# Mutating an antibody Fv against a Nitrospira radical SAM protein

The target is a radical SAM core domain-containing protein from Nitrospira sp. KM1, possibly just one domain of it: MNYDLMKDLVGMGANLTMNTTVNYDQLMDLLAIAKVSGSHITIGFAVSYDHLRELATIGGNQITFVL

The starting antibody Fv is: VH: QVQLVQSGAEVKKPGSSVKVSCKASGGSSSDLIIGWVRQAPGQGLEWVGSVFLFYGKANYARKFQGRVTITADKSSNIAYMELTSLRFEDTAVYYCAREVYYYSSSSDSGLSWVLDVWGQGTTVTVSS VL: QSALTQPPSASGSPGQSVTISCTGTYNDIGKRDYFSWYQQHAGKVPKLMIFEDNKRASGVPDRFSGSKSGNTASLTVSGLQAEDEADYYCSSFDWFDNNTVFGGGTKLTVL

Folding the sequences together gives this model.
């Protein structure tokens, strides 16, 4: 599914389980939107170790990783 | 250029409610986030909460949860902040501001979250 | 709850440099990334001066600079001018509480 739909769903307050990748800037944008909307984001794809640490810091209790 | 214009001063009694409005103009972004910040006389800045103007979803500081409701009317581009059960210590200037976030592709950077455009402020006085 | 600590006041003579500090607690290290700075003249609305620790907002003179070391952000005003007399607030976003947090403010007096 395309990024614009994901952005709209997160803005509406829906929780996302993401099984396919988006680029890192898009993921950061989704997390920022979630900070206002209250959405929870579940990452079902691999990211680099450095990105995992940054996402965990920013996502707080609104992010889940499937490892 | 986004401009934020707020409703006029209010004088309220303890135990009542106040609803302050913030109209955004000069922009058409569906991503507009309006934050609310208050400042009691002689005191510092205190963040109250924020709302997506388009989606109407709001986020609140813990201190105000249960007493504040922040809403939006996307058709008019107006955000509202309603504070209930007013106390003397709620006497303050209430600002709205546009919230923006920035991120960098650098591995040393994360999200920066700031208030870059401010409304003129609305004085709310709680007195008996 | 996270807090940002600023000195309540600072002062300098025209032409000097003044640095205002903003320190989070040790427990804030993993909750914050960037600091920002706001200027507020008496009776006026706040104005964003610095974002992303060290980037100047549009129209801000280059005599205002920001830096960060560890859990402490600093605003330096060089070439101090009378119009720099104002209150200065640091700010950061708390990723776990989803709050914008402000420091208590520093009143800068130009002597």

The site is mostly helical, with hydrophobic residues such as Met12, Ala32, Ile33, Val36 and Ile58 among charged ones such as Asp8, Asp29, Lys35 and Glu54. Binder residues carry H: or L: for the heavy or light chain, and unprefixed residues belong to the target. Numbering runs sequentially along each chain. All structures and binding changes here are computed, not measured. Each round mutates the best design so far, called the baseline.

## Round 1: H:Tyr103Glu and L:Asn98Met

H:Tyr103 in CDR-H3 lies against Asp25 and Met28, while L:Asn98 in CDR-L3 hydrogen-bonds to Lys35 and Gln62. Relative to the baseline, the pair sharply lowers predicted affinity and is dropped. No reliable pose emerges. A carboxylate near Asp25 could be responsible, as could the lost hydrogen bonds.

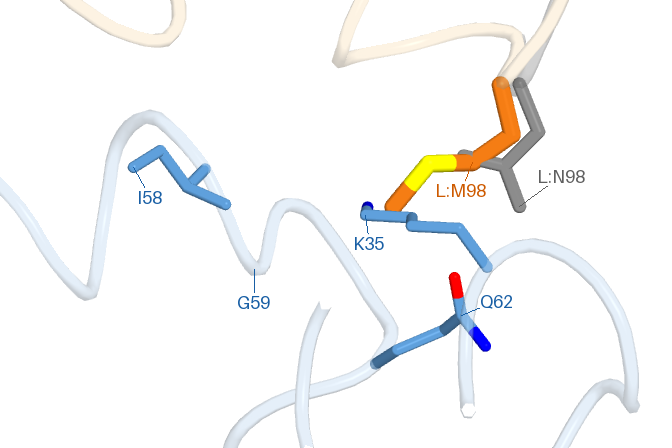
L:Asn98Met overlaid on the earlier pose near Lys35, Ile58 and Gln62, with the old side chain gray, the new one orange and target residues blue. The close-ups each come from a single predicted structure, whose polar contacts are dashed; the discussion ignores those that don't recur across predictions.

## Round 2: H:Asn59Tyr and L:Gly30Ser

H:Asn59 in CDR-H2 hydrogen-bonds to the Lys35 backbone and touches Val36; L:Gly30 in CDR-L1 just grazes Thr57. Modelled with the target, this variant seems a much weaker binder, so the baseline stays. Its placement is uncertain. Both side chains grow, and either might crowd the interface.

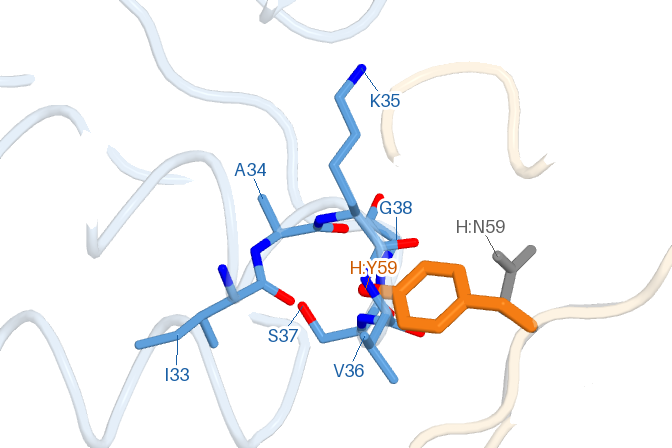
H:Asn59Tyr overlaid on the earlier pose beside Lys35, Val36 and Ser37.

## Round 3: H:Ala58Pro

H:Ala58 in CDR-H2 only brushes Val36. What proline does, in the prediction, is greatly reduce binding, and it is not kept. It still brushes Val36, and the light chain even gains contacts with Asn61 and the Lys35 backbone, so contacts do not explain the loss. Proline may strain the loop.

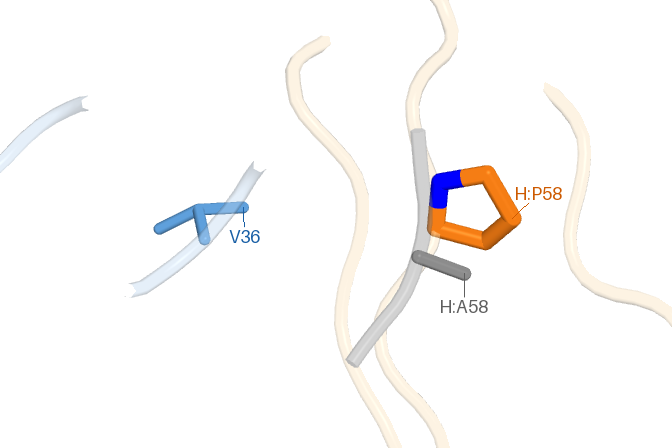
H:Ala58Pro beside Val36.

## Round 4: H:Lys57Tyr and H:Gly110His

H:Lys57 in CDR-H2 rests on Met12 and Ser37, and the backbone of H:Gly110 in CDR-H3 hydrogen-bonds to Glu54. The variant is expected to bind far less tightly than the baseline and is set aside. The model cannot place it with confidence. Either ring might be too bulky, or CDR-H3 may need glycine's flexibility.

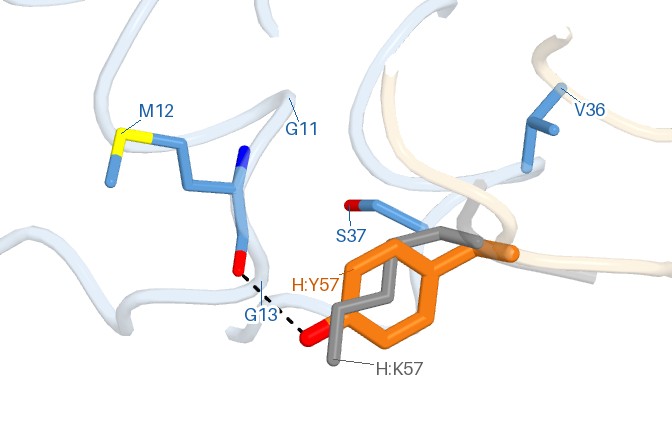
H:Lys57Tyr near Met12, Val36 and Ser37.

## Round 5: H:Asn59Gly and L:Asn98Glu

Both asparagines hydrogen-bond to Lys35, with H:Asn59 also touching Val36 and L:Asn98 reaching Gln62. The predicted effect on affinity is strongly detrimental, and the baseline stands. There is no dependable pose. Glutamate might look a natural partner for Lys35, but changing both amides plausibly dismantles the hydrogen bonding around it.

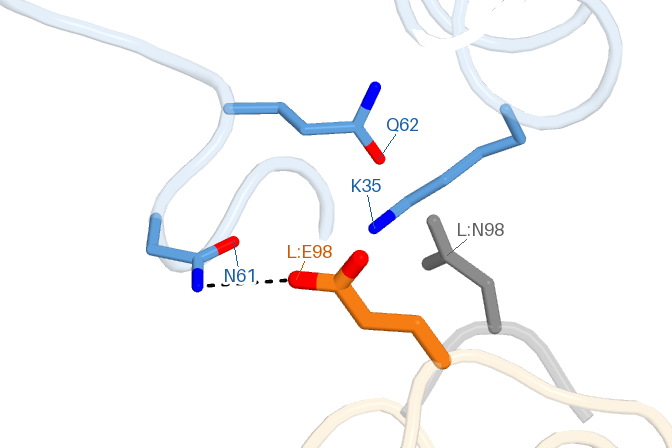
L:Asn98Glu with Lys35, Asn61 and Gln62.

## Round 6: H:Trp113Lys

H:Trp113 in CDR-H3 covers Ala32, Lys35 and Val36. Against the target, the lysine variant shows a large computed loss in affinity and is discarded. No convincing complex forms, probably because a broad hydrophobic ring gives way to a thin, positively charged chain next to Lys35.

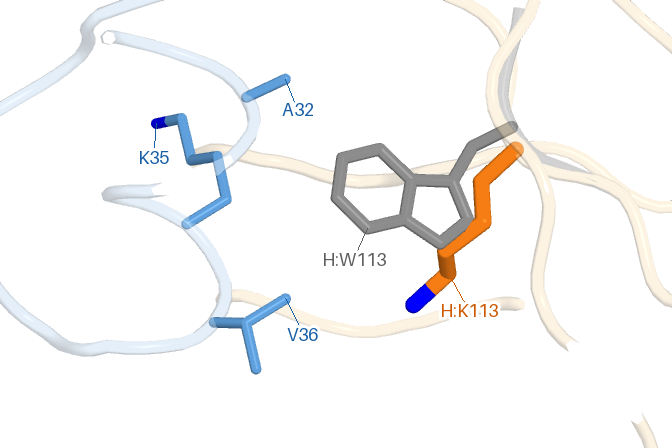
H:Trp113Lys overlaid on the earlier pose by Ala32, Lys35 and Val36.

## Round 7: L:Arg32Tyr

L:Arg32 in CDR-L1 has no lasting contact with the target. Compared with the baseline, tyrosine raises predicted affinity and is carried forward. Its ring settles against Arg53, Glu54 and Thr57. That packing may help, but so may simply removing a positive charge from the neighbourhood of Arg53.

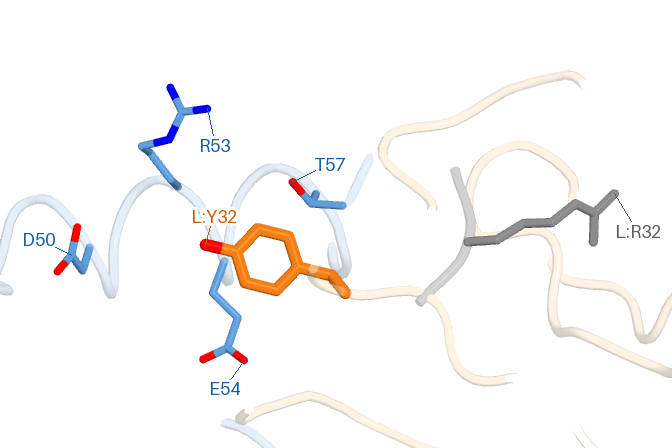
L:Arg32Tyr near Arg53, Glu54 and Thr57, with the old binder overlaid on the new pose.

## Round 8: H:Asp31Ser

H:Asp31 in CDR-H1 forms a salt bridge with Lys7. In the modelled complex, the serine variant appears to be a weaker binder, so aspartate stays. Serine makes no persistent contact, and L:Tyr32 loses touch with Arg53. The likely cost is giving up the salt bridge with nothing in return.

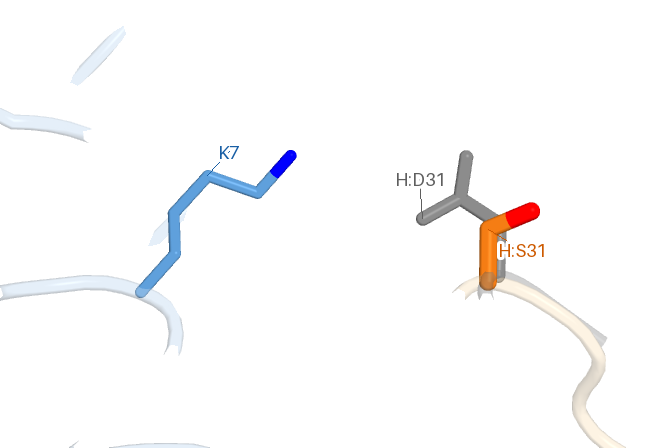
H:Asp31Ser near Lys7.

## Round 9: H:Ser30Lys and H:Asp31Thr

H:Ser30 has no steady partner, while its neighbour H:Asp31 pairs with Lys7. What these mutations do, by the calculation, is boost binding, and both enter the baseline. H:Lys30 makes a salt bridge with Asp8, and H:Thr31 leans on Ile33. The loop seems to trade one ion pair for another while adding hydrophobic contact, though neither mutation can be credited alone.

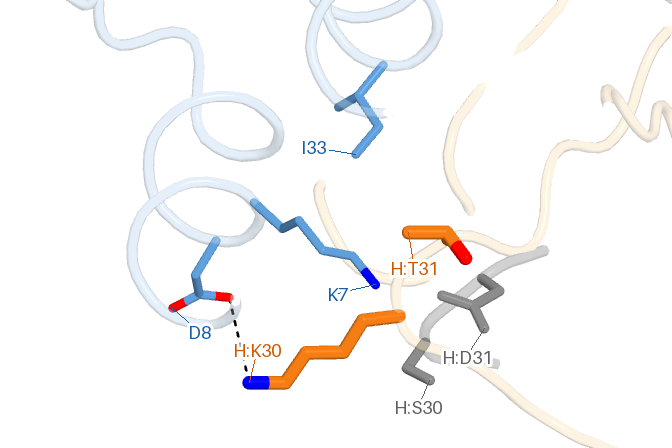
H:Ser30Lys and H:Asp31Thr with Lys7, Asp8 and Ile33.

## Round 10: L:Asn98Lys

L:Asn98 still hydrogen-bonds to Lys35 and Gln62. Taken alone, the lysine mutation is predicted to make binding far weaker, and it is rejected. The new side chain finds a hydrogen bond to Asn61 but brings its charge close to Lys35. H:Asn59, H:Trp113 and L:Tyr32 also lose contacts with Val36, Lys35 and Arg53, respectively. All three replacements tried here accompany large losses, suggesting that the amide's hydrogen bonds matter, with repulsion probably an extra penalty for lysine.

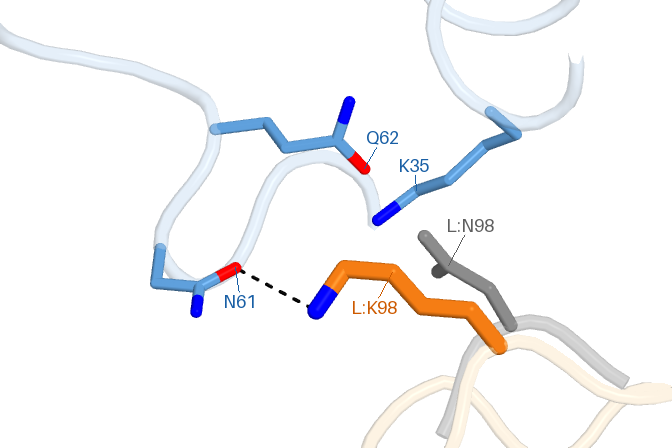
L:Asn98Lys among Lys35, Asn61 and Gln62.

## Round 11: H:Tyr103Asn

H:Tyr103 now lies across Tyr24, Asp25 and Met28. No real effect on affinity is expected from asparagine, and the baseline keeps tyrosine. H:Asn103 touches Asp25 and hydrogen-bonds to its backbone, while H:Leu111 slips off Ile58. The new bond may offset the lost packing, so the ring looks dispensable.

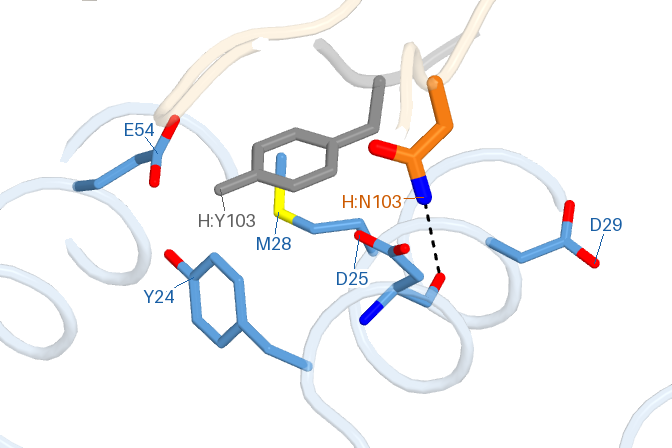
H:Tyr103Asn near Tyr24, Asp25 and Met28.

## Round 12: H:Phe52Leu

H:Phe52 in CDR-H2 sits on Ile33 and Val36. The leucine variant shows a computed gain in affinity and becomes the baseline. Leucine holds both contacts and adds Ser37, while H:Thr31 now touches Lys7. A smaller, branched hydrophobe probably fits this patch more snugly than a flat ring.

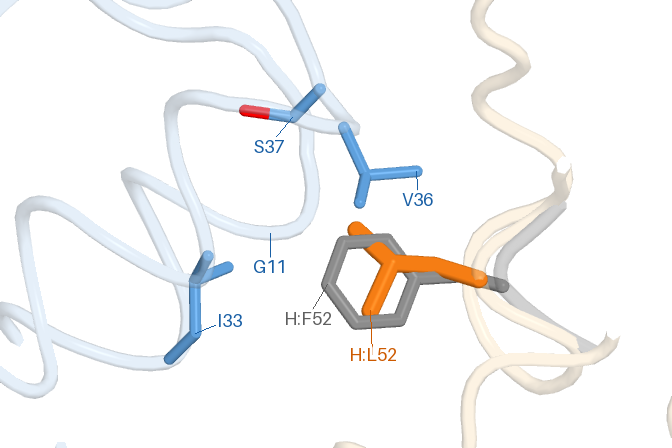
H:Phe52Leu against Ile33, Val36 and Ser37.

## Round 13: H:Leu52Glu and L:Trp95Thr

H:Leu52 contacts Ile33, Val36 and Ser37. L:Trp95 in CDR-L3 lies against Lys35 and Ile58, and its backbone hydrogen-bonds to Lys35. Relative to the baseline, the pair cuts predicted affinity severely and is dropped. No trustworthy pose remains. Putting a charge on a hydrophobic patch and removing a large ring are both plausible causes.

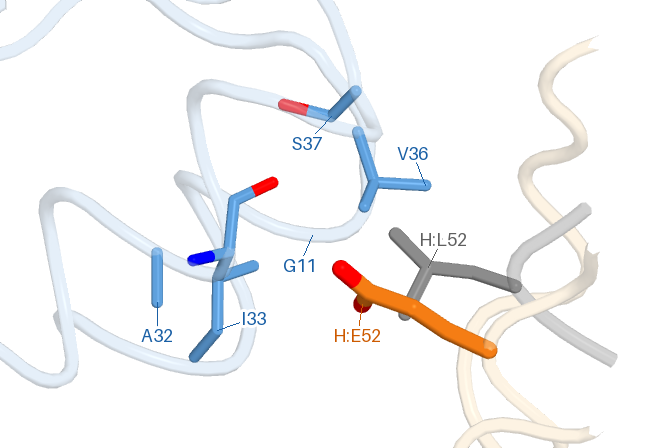
H:Leu52Glu near Ile33, Val36 and Ser37.

## Round 14: L:Tyr32Trp

L:Tyr32 rests against Arg53, Glu54 and Thr57. Modelled in the complex, the tryptophan variant seems about equal as a binder, so tyrosine remains. Yet tryptophan makes no steady contact, and H:Thr31 loses Lys7. The contacts do not account for the tie, which hints that round 7 owed more to removing arginine than to tyrosine's packing.

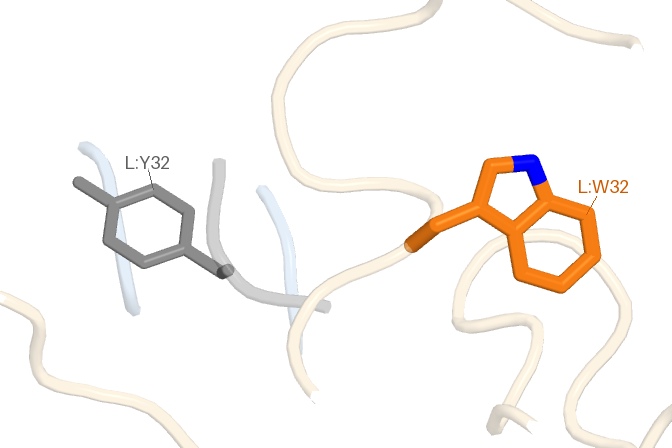
L:Tyr32Trp with the old binder overlaid on the new pose and no target residue near enough to draw.

## Round 15: H:Tyr55Val

H:Tyr55 in CDR-H2 hydrogen-bonds to Asp8 and lies over Asp8, Gly11 and Met12. What valine does in the model is reduce binding drastically, and it is not retained. The pose becomes uncertain. Valine has no hydroxyl for Asp8 and is probably too short to cover the flat surface that Gly11 leaves.

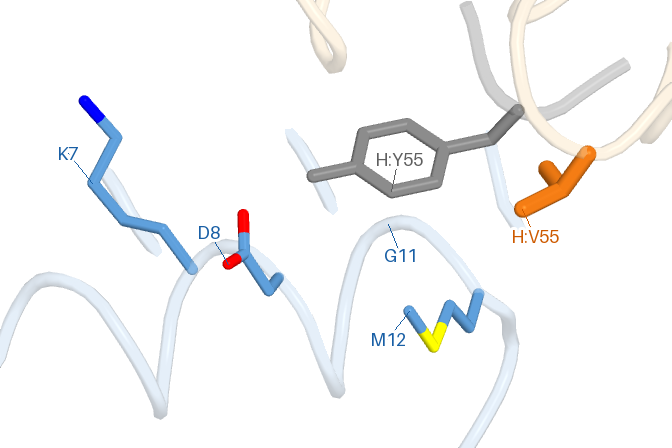
H:Tyr55Val by Asp8, Gly11 and Met12.

## Round 16: H:Asn59Met

In this baseline H:Asn59 only touches Val36. On its own, methionine is expected to give about equally tight binding, and asparagine stays. It keeps the Val36 contact, so the amide seems unnecessary at this stage. The losses in rounds 2 and 5 could reflect the particular shapes of tyrosine and glycine, or their partner mutations.

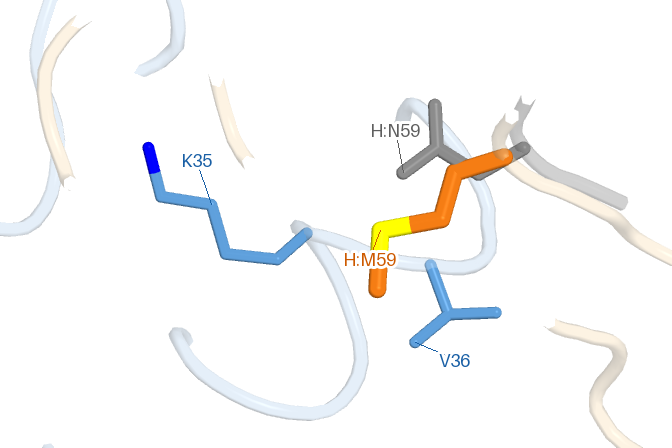
H:Asn59Met beside Lys35 and Val36.

## Round 17: H:Tyr101His

H:Tyr101 in CDR-H3 hydrogen-bonds to Asp29 and rests on Asp29 and Ala32. The predicted effect of histidine on affinity is negligible, leaving the baseline unchanged. It gives up packing on Asp29 but keeps the hydrogen bond and the Ala32 contact, suggesting that either hydrogen-bonding ring will serve.

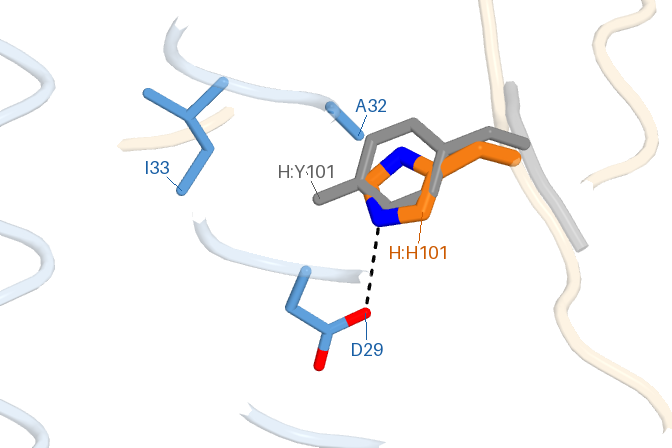
H:Tyr101His with Asp29, Ala32 and Ile33.

## Round 18: H:Gly56Asn and L:Asn99Glu

Neither H:Gly56 in CDR-H2 nor L:Asn99 in CDR-L3 holds a contact with the target. The variant shows essentially no change in computed affinity and is not adopted. Neither replacement engages the target, which probably explains the indifference.

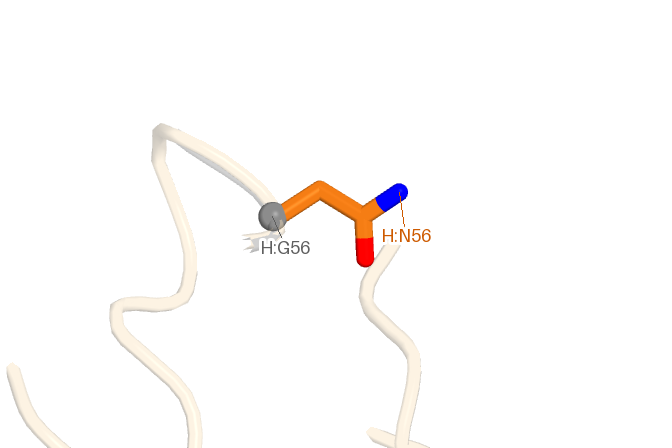
H:Gly56Asn, with no target residue near enough to draw.

## The final design: H:Ser30Lys, H:Asp31Thr, H:Phe52Leu and L:Arg32Tyr

The best design is the baseline reached in round 12: VH: QVQLVQSGAEVKKPGSSVKVSCKASGGSSKTLIIGWVRQAPGQGLEWVGSVLLFYGKANYARKFQGRVTITADKSSNIAYMELTSLRFEDTAVYYCAREVYYYSSSSDSGLSWVLDVWGQGTTVTVSS VL: QSALTQPPSASGSPGQSVTISCTGTYNDIGKYDYFSWYQQHAGKVPKLMIFEDNKRASGVPDRFSGSKSGNTASLTVSGLQAEDEADYYCSSFDWFDNNTVFGGGTKLTVL

It is predicted to bind far better than the starting Fv, with a confidently modelled interface.

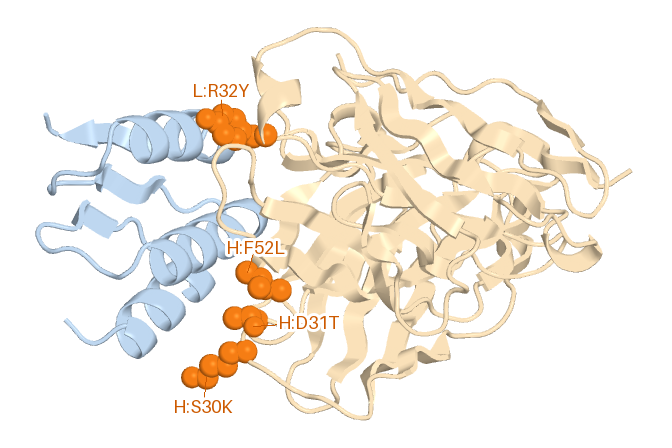
The whole final complex, with the target pale blue, the binder pale orange and the side chains that differ from the start as orange spheres.

## What the target wants

The predictions favor hydrophobic cover over Ala32, Ile33 and Val36, with tryptophan at H:113 and leucine in preference to phenylalanine at H:52. They favor tyrosine at H:55, covering Gly11 and Met12 and bonding to Asp8, and asparagine at L:98, linking Lys35 and Gln62. L:Trp95 also spans Lys35 and Ile58, though it is never tested alone. In CDR-H1, the preferred combination is H:Lys30 facing Asp8 with H:Thr31 against Lys7 and Ile33. At L:32, either neutral aromatic looks preferable to arginine.

There is latitude elsewhere: H:101 accepts tyrosine or histidine as a partner for Asp29, H:103 tyrosine or asparagine, and H:59 asparagine or methionine. The models argue against positive charge beside Lys35, proline at H:58, stripping the rings from H:55 or H:113, and giving up the Lys7 salt bridge without a compensating contact.